User: The target is an Immunity protein 35 domain-containing protein from Spirosoma.

Target sequence: MLTFESARELAQSYIHKMNENHVDYDPVYLSYLRRNDPTYTQVKTTLVLTDSQEESFGWIFFYNSKEFLETGNLSYALGGNSPIIINKQTGELWETGTAHPVEYYIEKYKAKIKTV

Starting minibinder, 92 residues: MSPAERERRYEQRLKQLKEVRGMIAEFREAAAEAAAGEIPLRVVEILFERLGGAMQIVWRFMKDVEGFLDNPEARRVYDLGQEVVREFRALQ

Structure prediction before any mutation:
Amino acid sequence: MLTFESARELAQSYIHKMNENHVDYDPVYLSYLRRNDPTYTQVKTTLVLTDSQEESFGWIFFYNSKEFLETGNLSYALGGNSPIIINKQTGELWETGTAHPVEYYIEKYKAKIKTV
Amino acid sequence: MSPAERERRYEQRLKQLKEVRGMIAEFREAAAEAAAGEIPLRVVEILFERLGGAMQIVWRFMKDVEGFLDNPEARRVYDLGQEVVREFRALQ
């Protein structure tokens, strides 16, 4: 069974991998932004863990861009920055979503592991 | 958490709620433009994802700041967010 620190290390490793491949703006979205301001460019952001929440099955880790945390400007907030579930027994990582409150994804995950 | 830190976080959350309302308005304008064929639906999808991320941050901290859940603006933004989810589903 994982400790919190081990689970946090797994989440940090996942975030690190995302930072290596991270592209801030989808080209379609950048084109949309440029319709009103042609000088608009890619915004480079760095992902960091922000918070965690303990559950019966393990932990939920939240993350966002360092730039958003420093400025409070939601323009730096990532689209699709889904919280990460780490299972304390298996070390399994499961990416949630942002279309619903985190409670929705917690219940969905509990139902998932109940059938396994 | 100190009273001063709690007040600072409360004010920060109020500012973020105002920005989320702006993101909701932007989503709705883009949805109308996409329905009119003026922009790709993909733009609306991206705006929805960004709004969801921002709202999840706000909802995550609503429990951490005493009195924030009782704030009428926070409750209205929550209701608007649920409306947007339904609006997005209707576009798909």

How does this binder sit?

Advisor: Its second helix makes most of the contacts. The stretch from Ile39 to Arg50 lies against target Asp26, Val28, Tyr29 and Tyr32. Farther along, binder Gln56 hydrogen-bonds to the target's backbone, binder Ile57 rests on target Phe68, and binder Arg60 and Lys63 form salt bridges. The first helix reaches target Leu74 and Arg35. All structures and binding changes here are computed, not measured in a lab.

User: The first trial changes binder Gln12 to Arg, Lys18 to Gly and Glu19 to Asp. Only Glu19 has a steady contact, touching target Leu74 and hydrogen-bonding to its backbone. Does the variant bind more or less avidly?

Advisor: Apparently neither; predicted binding looks unchanged. The shorter Asp19 still touches target Leu74 but loses the hydrogen bond, which suggests that bond matters little. The starting design remains the parent, the best so far, on which the next trial builds.

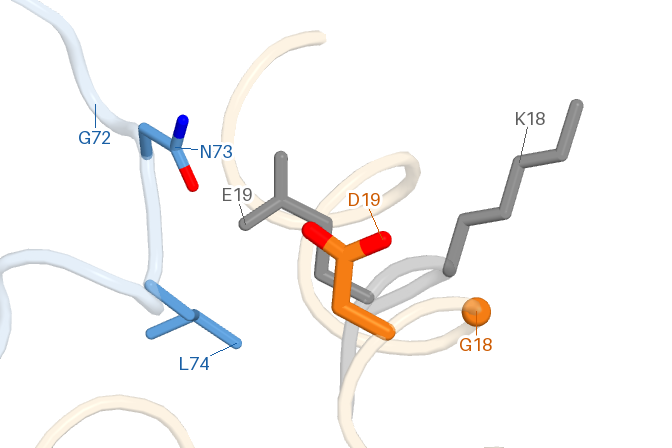
Binder Glu19 to Asp and Lys18 to Gly near target Gly72, Asn73 and Leu74, with old side chains gray, new ones orange and target residues blue. These views use one predicted model apiece and draw its polar contacts as dashes; the text counts only contacts that most of the models share.

User: Next come Glu26 to Met, Ile46 to His and Leu47 to Trp. Binder Glu26 grazes target Tyr32, Ile46 lies against target Asp26 and Tyr29, and Leu47 against both tyrosines. Is binding tighter or looser than the parent's?

Advisor: Far looser, by prediction. No reliable pose emerges, so contacts cannot explain it. A polar histidine and a bulky tryptophan may fit poorly where aliphatic side chains meet the tyrosine rings.

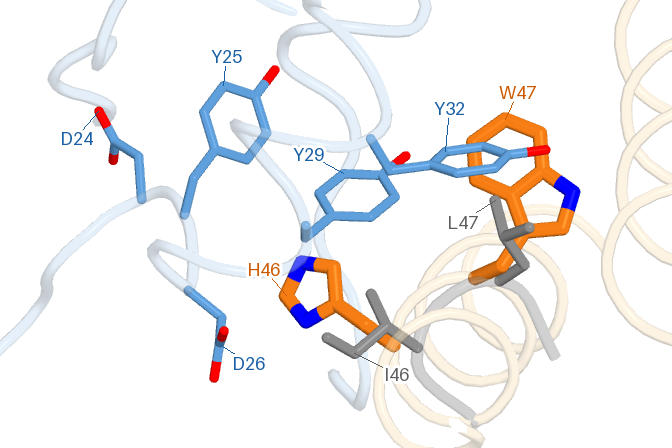
Binder Ile46 to His and Leu47 to Trp, with target Asp26, Tyr29 and Tyr32.

User: Take Glu33 to Ser, Gly53 to Glu and Phe88 to Tyr. Glu33 pairs with target Arg35, Gly53 brushes target Leu78, Asn81 and Thr98, and Phe88 has no steady contact. Does this improve or spoil binding?

Advisor: It tends to improve predicted binding, and the variant becomes the parent. Glu53 fits against target Leu78, Gly80 and Thr98 and hydrogen-bonds to the backbone of target Gly80 and Asn81. Ser33 gives up the salt bridge, and Tyr88 stays off the target. A carboxylate suits a loop's exposed backbone amides, making Glu53 a plausible cause, though it is not tested alone.

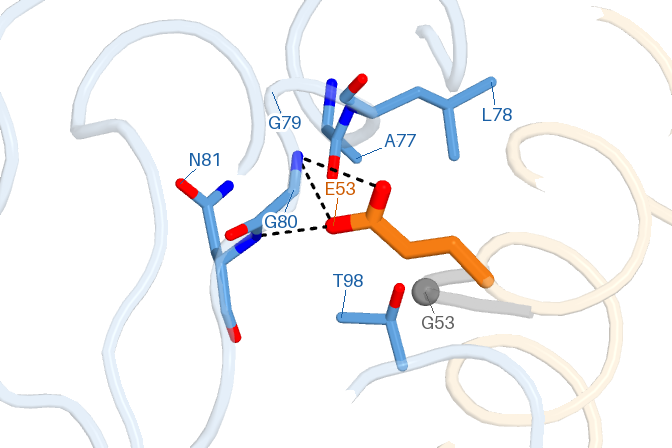
Binder Gly53 to Glu, with target Leu78, Gly80, Asn81 and Thr98.

User: In this parent, binder Arg60 leans on target Phe62. True or false: Arg60 to Gly weakens binding.

Advisor: False; computed binding barely shifts, and the parent stays. Gly60 loses the contact, while binder Ile39 gains packing against target Tyr32 and Arg35. The arginine appears dispensable here.

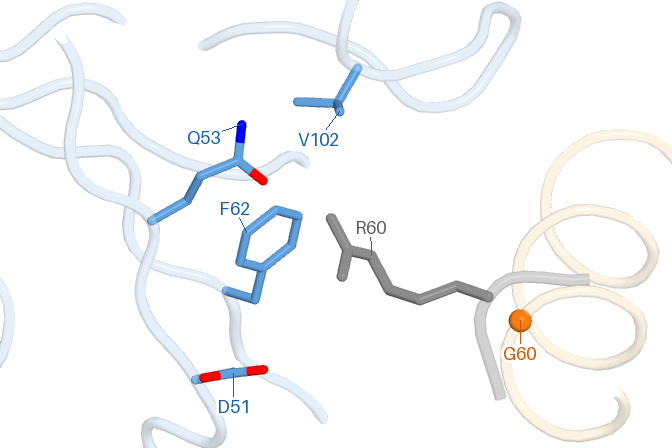
Binder Arg60 to Gly, with target Asp51, Gln53 and Phe62.

User: Binder Leu41, in the second helix, makes no lasting target contact. Label Leu41 to Ala as gain, loss or neutral.

Advisor: A predicted gain, and it is carried forward. Ala41 also stays off the target. Elsewhere, binder Pro40 meets target Val28 and the backbone of binder Glu53 bonds to target Asn81, while some other contacts disappear. The helix may settle differently, but the contacts give no direct explanation.

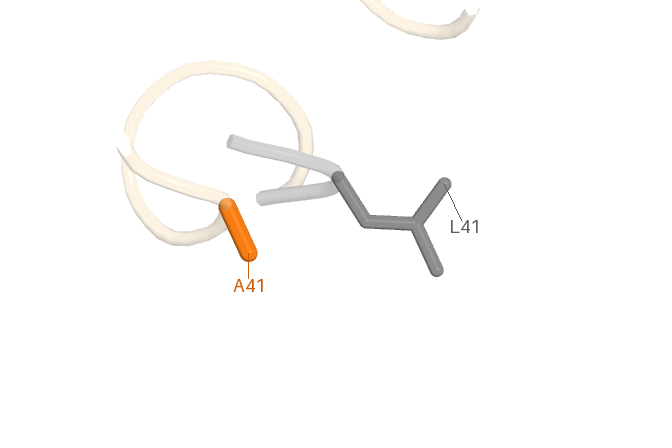
Binder Leu41 to Ala, with no target residue close enough to draw.

User: Now Gln16 to Glu, Leu47 to Val and Arg50 to Glu. Gln16 touches target Phe68 and bonds to target Gly72, Leu47 meets target Tyr32, and Arg50 bonds to target Tyr29 while lying along it and target Leu78. Any binding penalty?

Advisor: Yes, a large predicted penalty, with no dependable pose to inspect. Added negative charge near target Asp26 and reduced packing could both contribute.

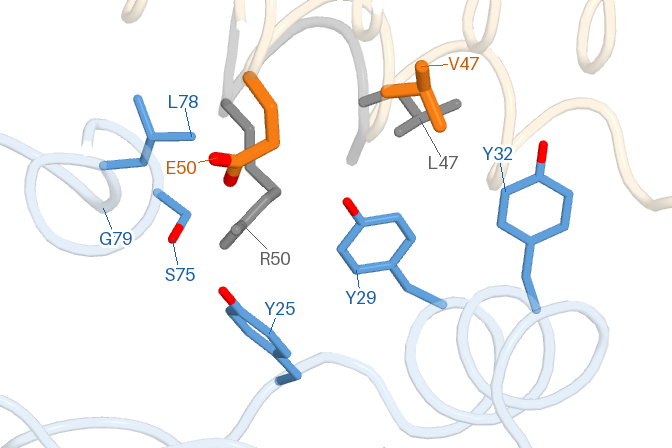
Binder Arg50 to Glu and Leu47 to Val, with target Tyr29, Tyr32 and Leu78.

User: After Arg50 to Leu alone, replacing that partner of target Tyr29 and Leu78, does the binder bind more or less avidly?

Advisor: Less avidly, the prediction suggests. Leu50 still touches target Tyr29, but loses the hydrogen bond and the contact with target Leu78. Arginine's reach and polar tip probably both help.

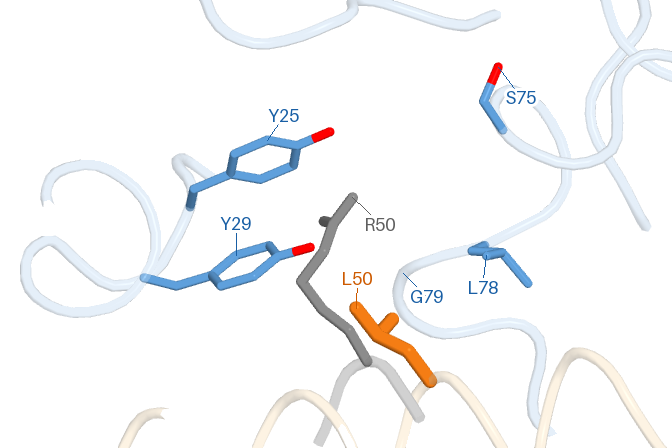
Binder Arg50 to Leu, with target Tyr29 and Leu78.

User: Consider Gln16 to Asn, Asn71 to Glu and Leu91 to Ile. Of these binder residues, only Gln16 engages the target, at its Phe68 and Gly72. Tighter or looser?

Advisor: Tighter as modelled, so this is the new parent. Asn16 keeps the backbone bond to target Gly72 but leaves target Phe68. Binder Gln12 now bonds to the same glycine, although binder Lys63 loses its salt bridge. The shorter amide may let the first helix sit closer to this loop, but the other two changes could share the credit.

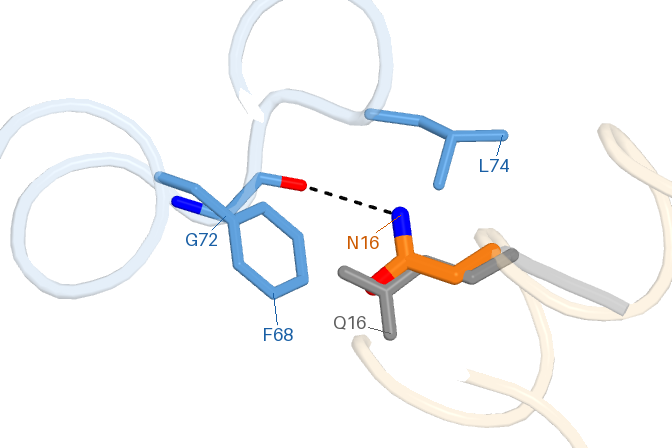
Binder Gln16 to Asn, with target Phe68, Gly72 and Leu74.

User: What about Leu47 to Arg, Glu53 to Gln and Arg89 to Phe? Leu47 touches target Tyr32, Glu53 engages target Leu78, Gly80, Asn81 and Thr98, and Arg89 has no steady partner. Do they improve or spoil binding?

Advisor: They are predicted to spoil it badly. The pose shifts, Arg47 and Phe89 hold no contact, and binder Gln53 only touches target Gly79. Losing a hydrophobic contact and the loop hydrogen bonds together probably unseats the helix.

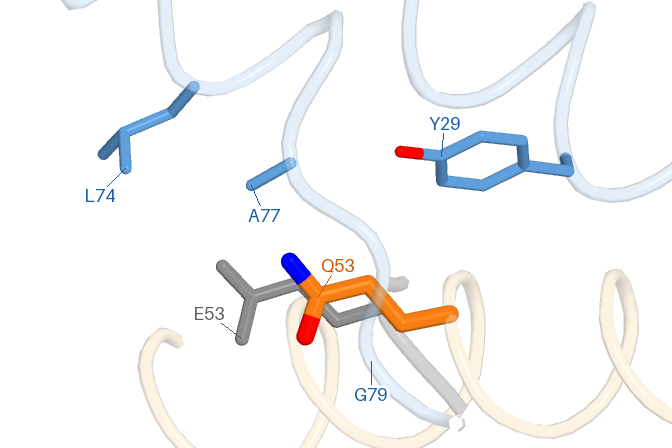
Binder Glu53 to Gln, with the old binder laid onto the new pose near target Tyr29, Leu74, Ala77 and Gly79.

User: Next are Arg42 to Ala, Ala54 to Tyr and Arg60 to Val. The arginines form salt bridges with target Asp26 and Asp51, respectively, and Ala54 skims target Leu78. True or false: binding weakens.

Advisor: True, it is predicted to weaken. Tyr54 reaches target Leu74 and Ala77, but both salt bridges vanish and binder Arg50 loses its bond to target Tyr29. Since an earlier parent tolerates losing Arg60, the other two changes are likelier causes.

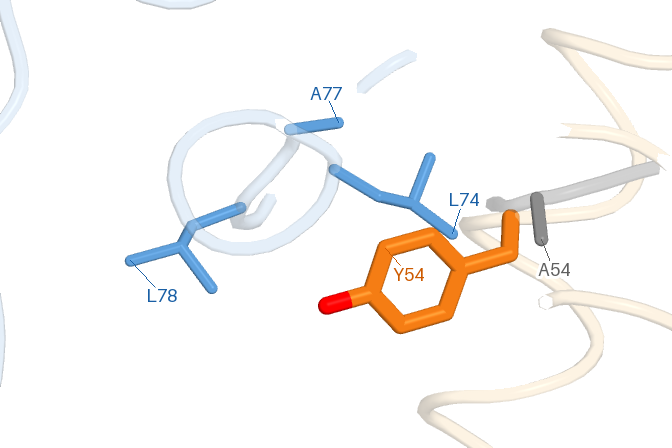
Binder Ala54 to Tyr, with target Leu74, Ala77 and Leu78.

User: Take Gln12 to Glu, Ile46 to Phe and Gln56 to Lys. Gln12 bonds to target Gly72, Ile46 rests on target Asp26 and Tyr29, and Gln56 bonds to the backbone of target Thr98 and His100. Gain, loss or neutral?

Advisor: A large computed loss. Glu12 and Phe46 keep the same partners. Lys56 bonds instead to target Asn81 and Ser82, and binder Glu53 loses its bond to target Gly80. Lysine may disturb this polar network, though its effect is not isolated.

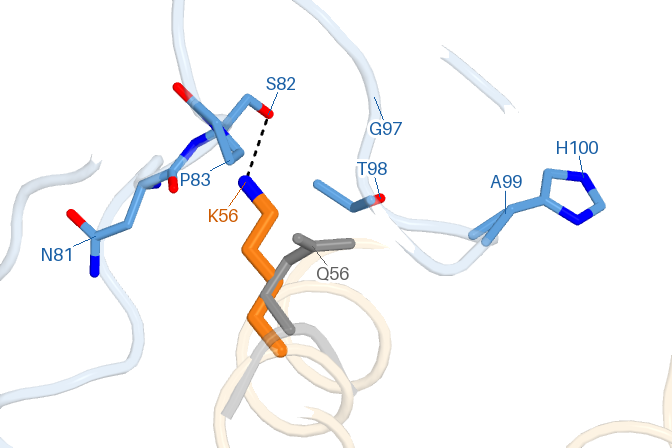
Binder Gln56 to Lys, with target Asn81, Ser82, Thr98 and His100.

User: Any penalty from Met23 to Lys, Ile57 to Phe and Arg89 to Lys? Met23 touches target Leu78, Ile57 sits against target Phe68 and Ala77, and Arg89 is off the interface.

Advisor: Yes, a heavy one is predicted. Lys23 still meets target Leu78, and Phe57 adds target Asn64 and Leu74, but binder Asn16 and Arg50 lose their hydrogen bonds. The larger ring may wedge the surfaces apart, and a charge may be unwelcome beside leucine.

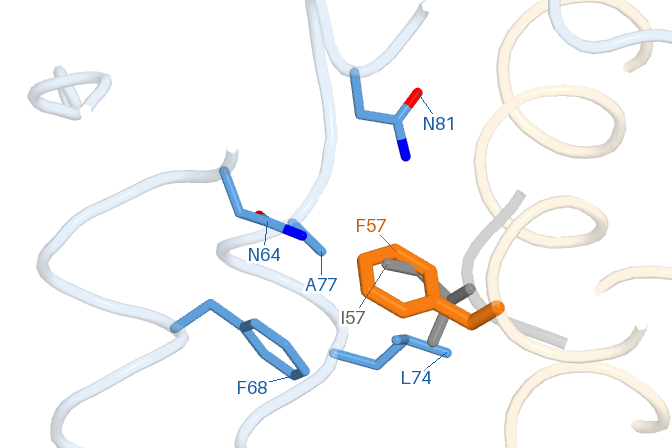
Binder Ile57 to Phe, with target Asn64, Phe68, Leu74 and Ala77.

User: Now Glu53 to Asp, Gln56 to His and Lys63 to Ala. The first two grip the target loops around Asn81 and Thr98, while Lys63 hardly reaches target Glu103. Is binding more or less avid?

Advisor: Apparently neither; modelled binding holds level, and the parent stays. Asp53 touches target Leu78 and bonds to target Thr98, while His56 lies against target Asn81, Pro83 and Thr98. New bonds from binder Gly52 and Trp59 may offset those lost.

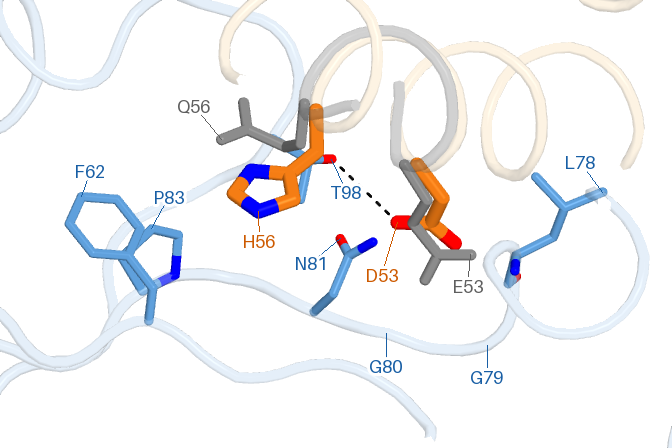
Binder Glu53 to Asp and Gln56 to His, with target Leu78, Asn81, Pro83 and Thr98.

User: Consider Asn16 to His, Ile46 to Val and Arg50 to Met. Asn16 bonds to target Gly72, Ile46 meets target Asp26 and Tyr29, and Arg50 bonds to that tyrosine. Tighter or looser than the parent?

Advisor: Much looser, in the prediction. His16 touches target Phe68 and Gly72, and Met50 target Tyr29 and Leu78, but neither makes a hydrogen bond. Val46 no longer reaches target Asp26. As with Leu50, packing alone seems a poor substitute for the polar contacts.

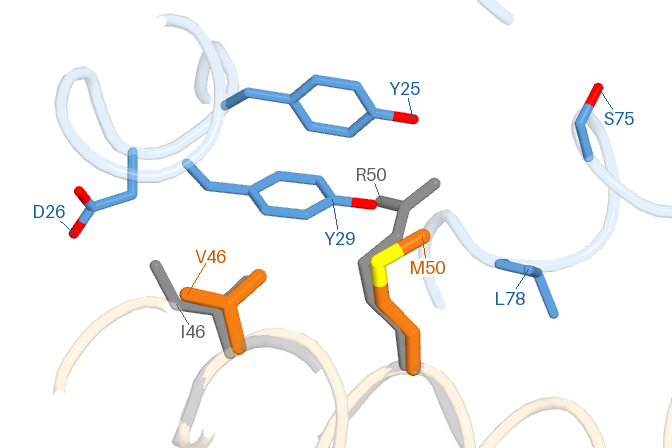
Binder Arg50 to Met and Ile46 to Val, with target Asp26, Tyr29 and Leu78.

User: Binder Phe61 only brushes target Phe68. Does Phe61 to Leu improve or spoil binding?

Advisor: It seems to do neither in the prediction, and is not kept. Leu61 has no steady contact, while binder Asn16 and Ile57 pick up target Leu74. The ring probably contributes little.

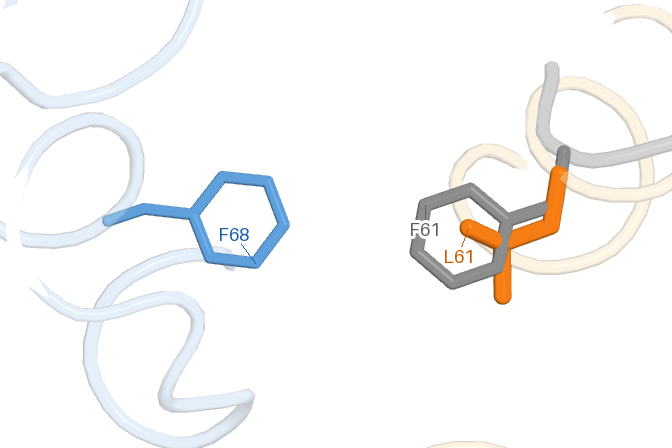
Binder Phe61 to Leu, with target Phe68.

User: In the first helix, Pro3 is off the interface, while Gln12 and Asn16 bond to the backbone of target Gly72. True or false: Pro3 to Lys, Gln12 to Arg and Asn16 to Tyr weaken binding.

Advisor: True, predicted binding becomes far weaker. Arg12 just grazes the loop and Tyr16 lies against target Phe68 and Leu74, so both bonds go, a likely cause. The starting design tolerates Arg12, but there Gln12 has no bond to lose.

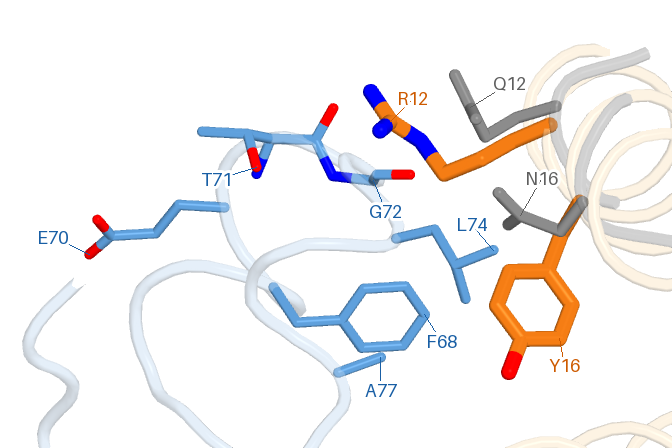
Binder Asn16 to Tyr and Gln12 to Arg, with target Phe68, Thr71, Gly72 and Leu74.

User: Next come Val20 to His, Gly52 to Tyr and Trp59 to Leu. Val20 lightly touches target Leu74, Gly52 skims target Thr98, and Trp59 covers target Ala99, His100 and Pro101. Gain, loss or neutral?

Advisor: A large predicted loss. Tyr52 touches and bonds to target Thr98, but His20 and Leu59 hold no contact, and binder Gln12 and Met23 lose theirs. Removing the broad indole and crowding a glycine site could both hurt.

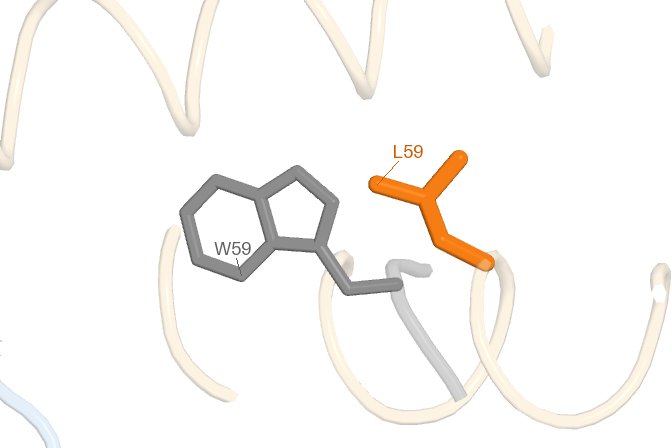
Binder Trp59 to Leu, with the old binder laid onto the new pose and no target residue near enough to draw.

User: Any penalty from Phe48 to Leu, Glu53 to Gly and Glu71 to Asp? Only Glu53 has steady contacts, with target Leu78, Gly80, Asn81 and Thr98.

Advisor: Yes, a penalty is expected. Gly53 retains only its backbone bond to target Asn81, and binder Gln56 stops packing there. Since the other two positions stay off the target, the missing glutamate side chain is the likeliest cause.

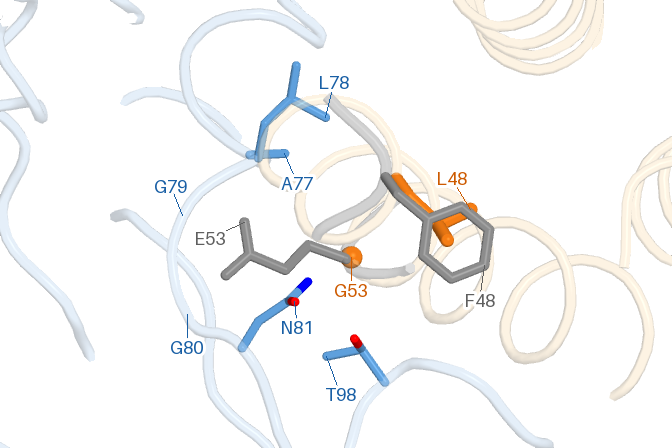
Binder Glu53 to Gly and Phe48 to Leu, with target Leu78, Gly80, Asn81 and Thr98.

User: Binder Ile57 nestles against target Phe68 and Ala77. After Ile57 to Leu, does the binder bind more or less avidly?

Advisor: Less avidly, by prediction. Leu57 keeps target Phe68 but loses target Ala77. The two side chains are the same size, so isoleucine's branching probably fits better.

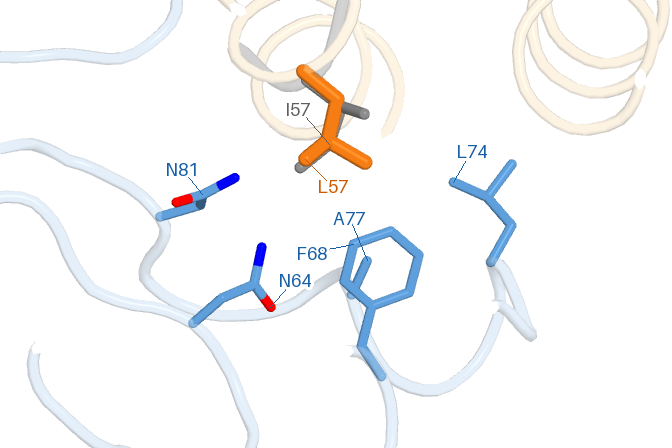
Binder Ile57 to Leu, with target Phe68, Leu74 and Ala77.

User: Which design is best overall?

Advisor: The parent from the eighth trial, predicted to bind far better than the start, with a confidently modelled interface. It carries Gln16 to Asn, Glu33 to Ser, Leu41 to Ala, Gly53 to Glu, Asn71 to Glu, Phe88 to Tyr and Leu91 to Ile.

Final sequence: MSPAERERRYEQRLKNLKEVRGMIAEFREAAASAAAGEIPARVVEILFERLGEAMQIVWRFMKDVEGFLDEPEARRVYDLGQEVVREYRAIQ

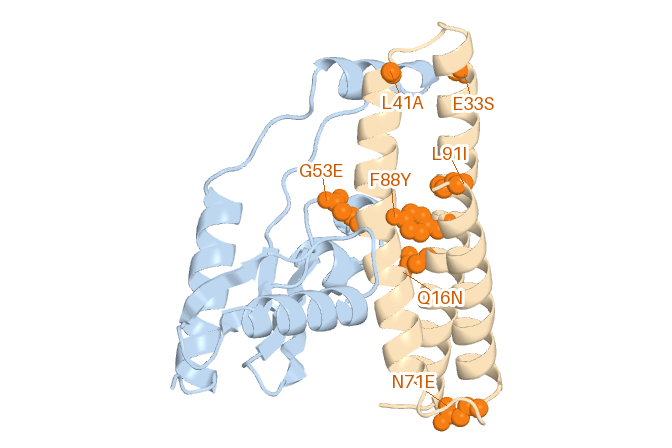
The final complex, with the target pale blue, the binder pale orange and side chains that differ from the start as orange spheres.

User: What does this target want from a binder?

Advisor: The predictions favor a second helix that combines close packing with hydrogen bonds to the target's loops. Single changes give the clearest evidence: long, polar Arg50 against target Tyr29 and Leu78, beta-branched Ile57 against target Phe68 and Ala77, and, for unclear reasons, Ala41.

Combined changes suggest the rest. The predictions favor an acidic side chain at binder position 53 and a neutral polar one at 56, between the target loops bearing Asn81 and Thr98. They also favor aliphatic Ile46 and Leu47 on the target's tyrosines, Arg42 beside target Asp26, broad Trp59 over target Ala99 to Pro101, and the amides of Gln12 and Asn16 at target Gly72.

Binder positions 60, 61 and 63 appear tolerant. The predictions argue against putting charges or bulky rings into the aliphatic sites, and against trading hydrogen bonds for packing alone, even when the new side chain touches more of the target.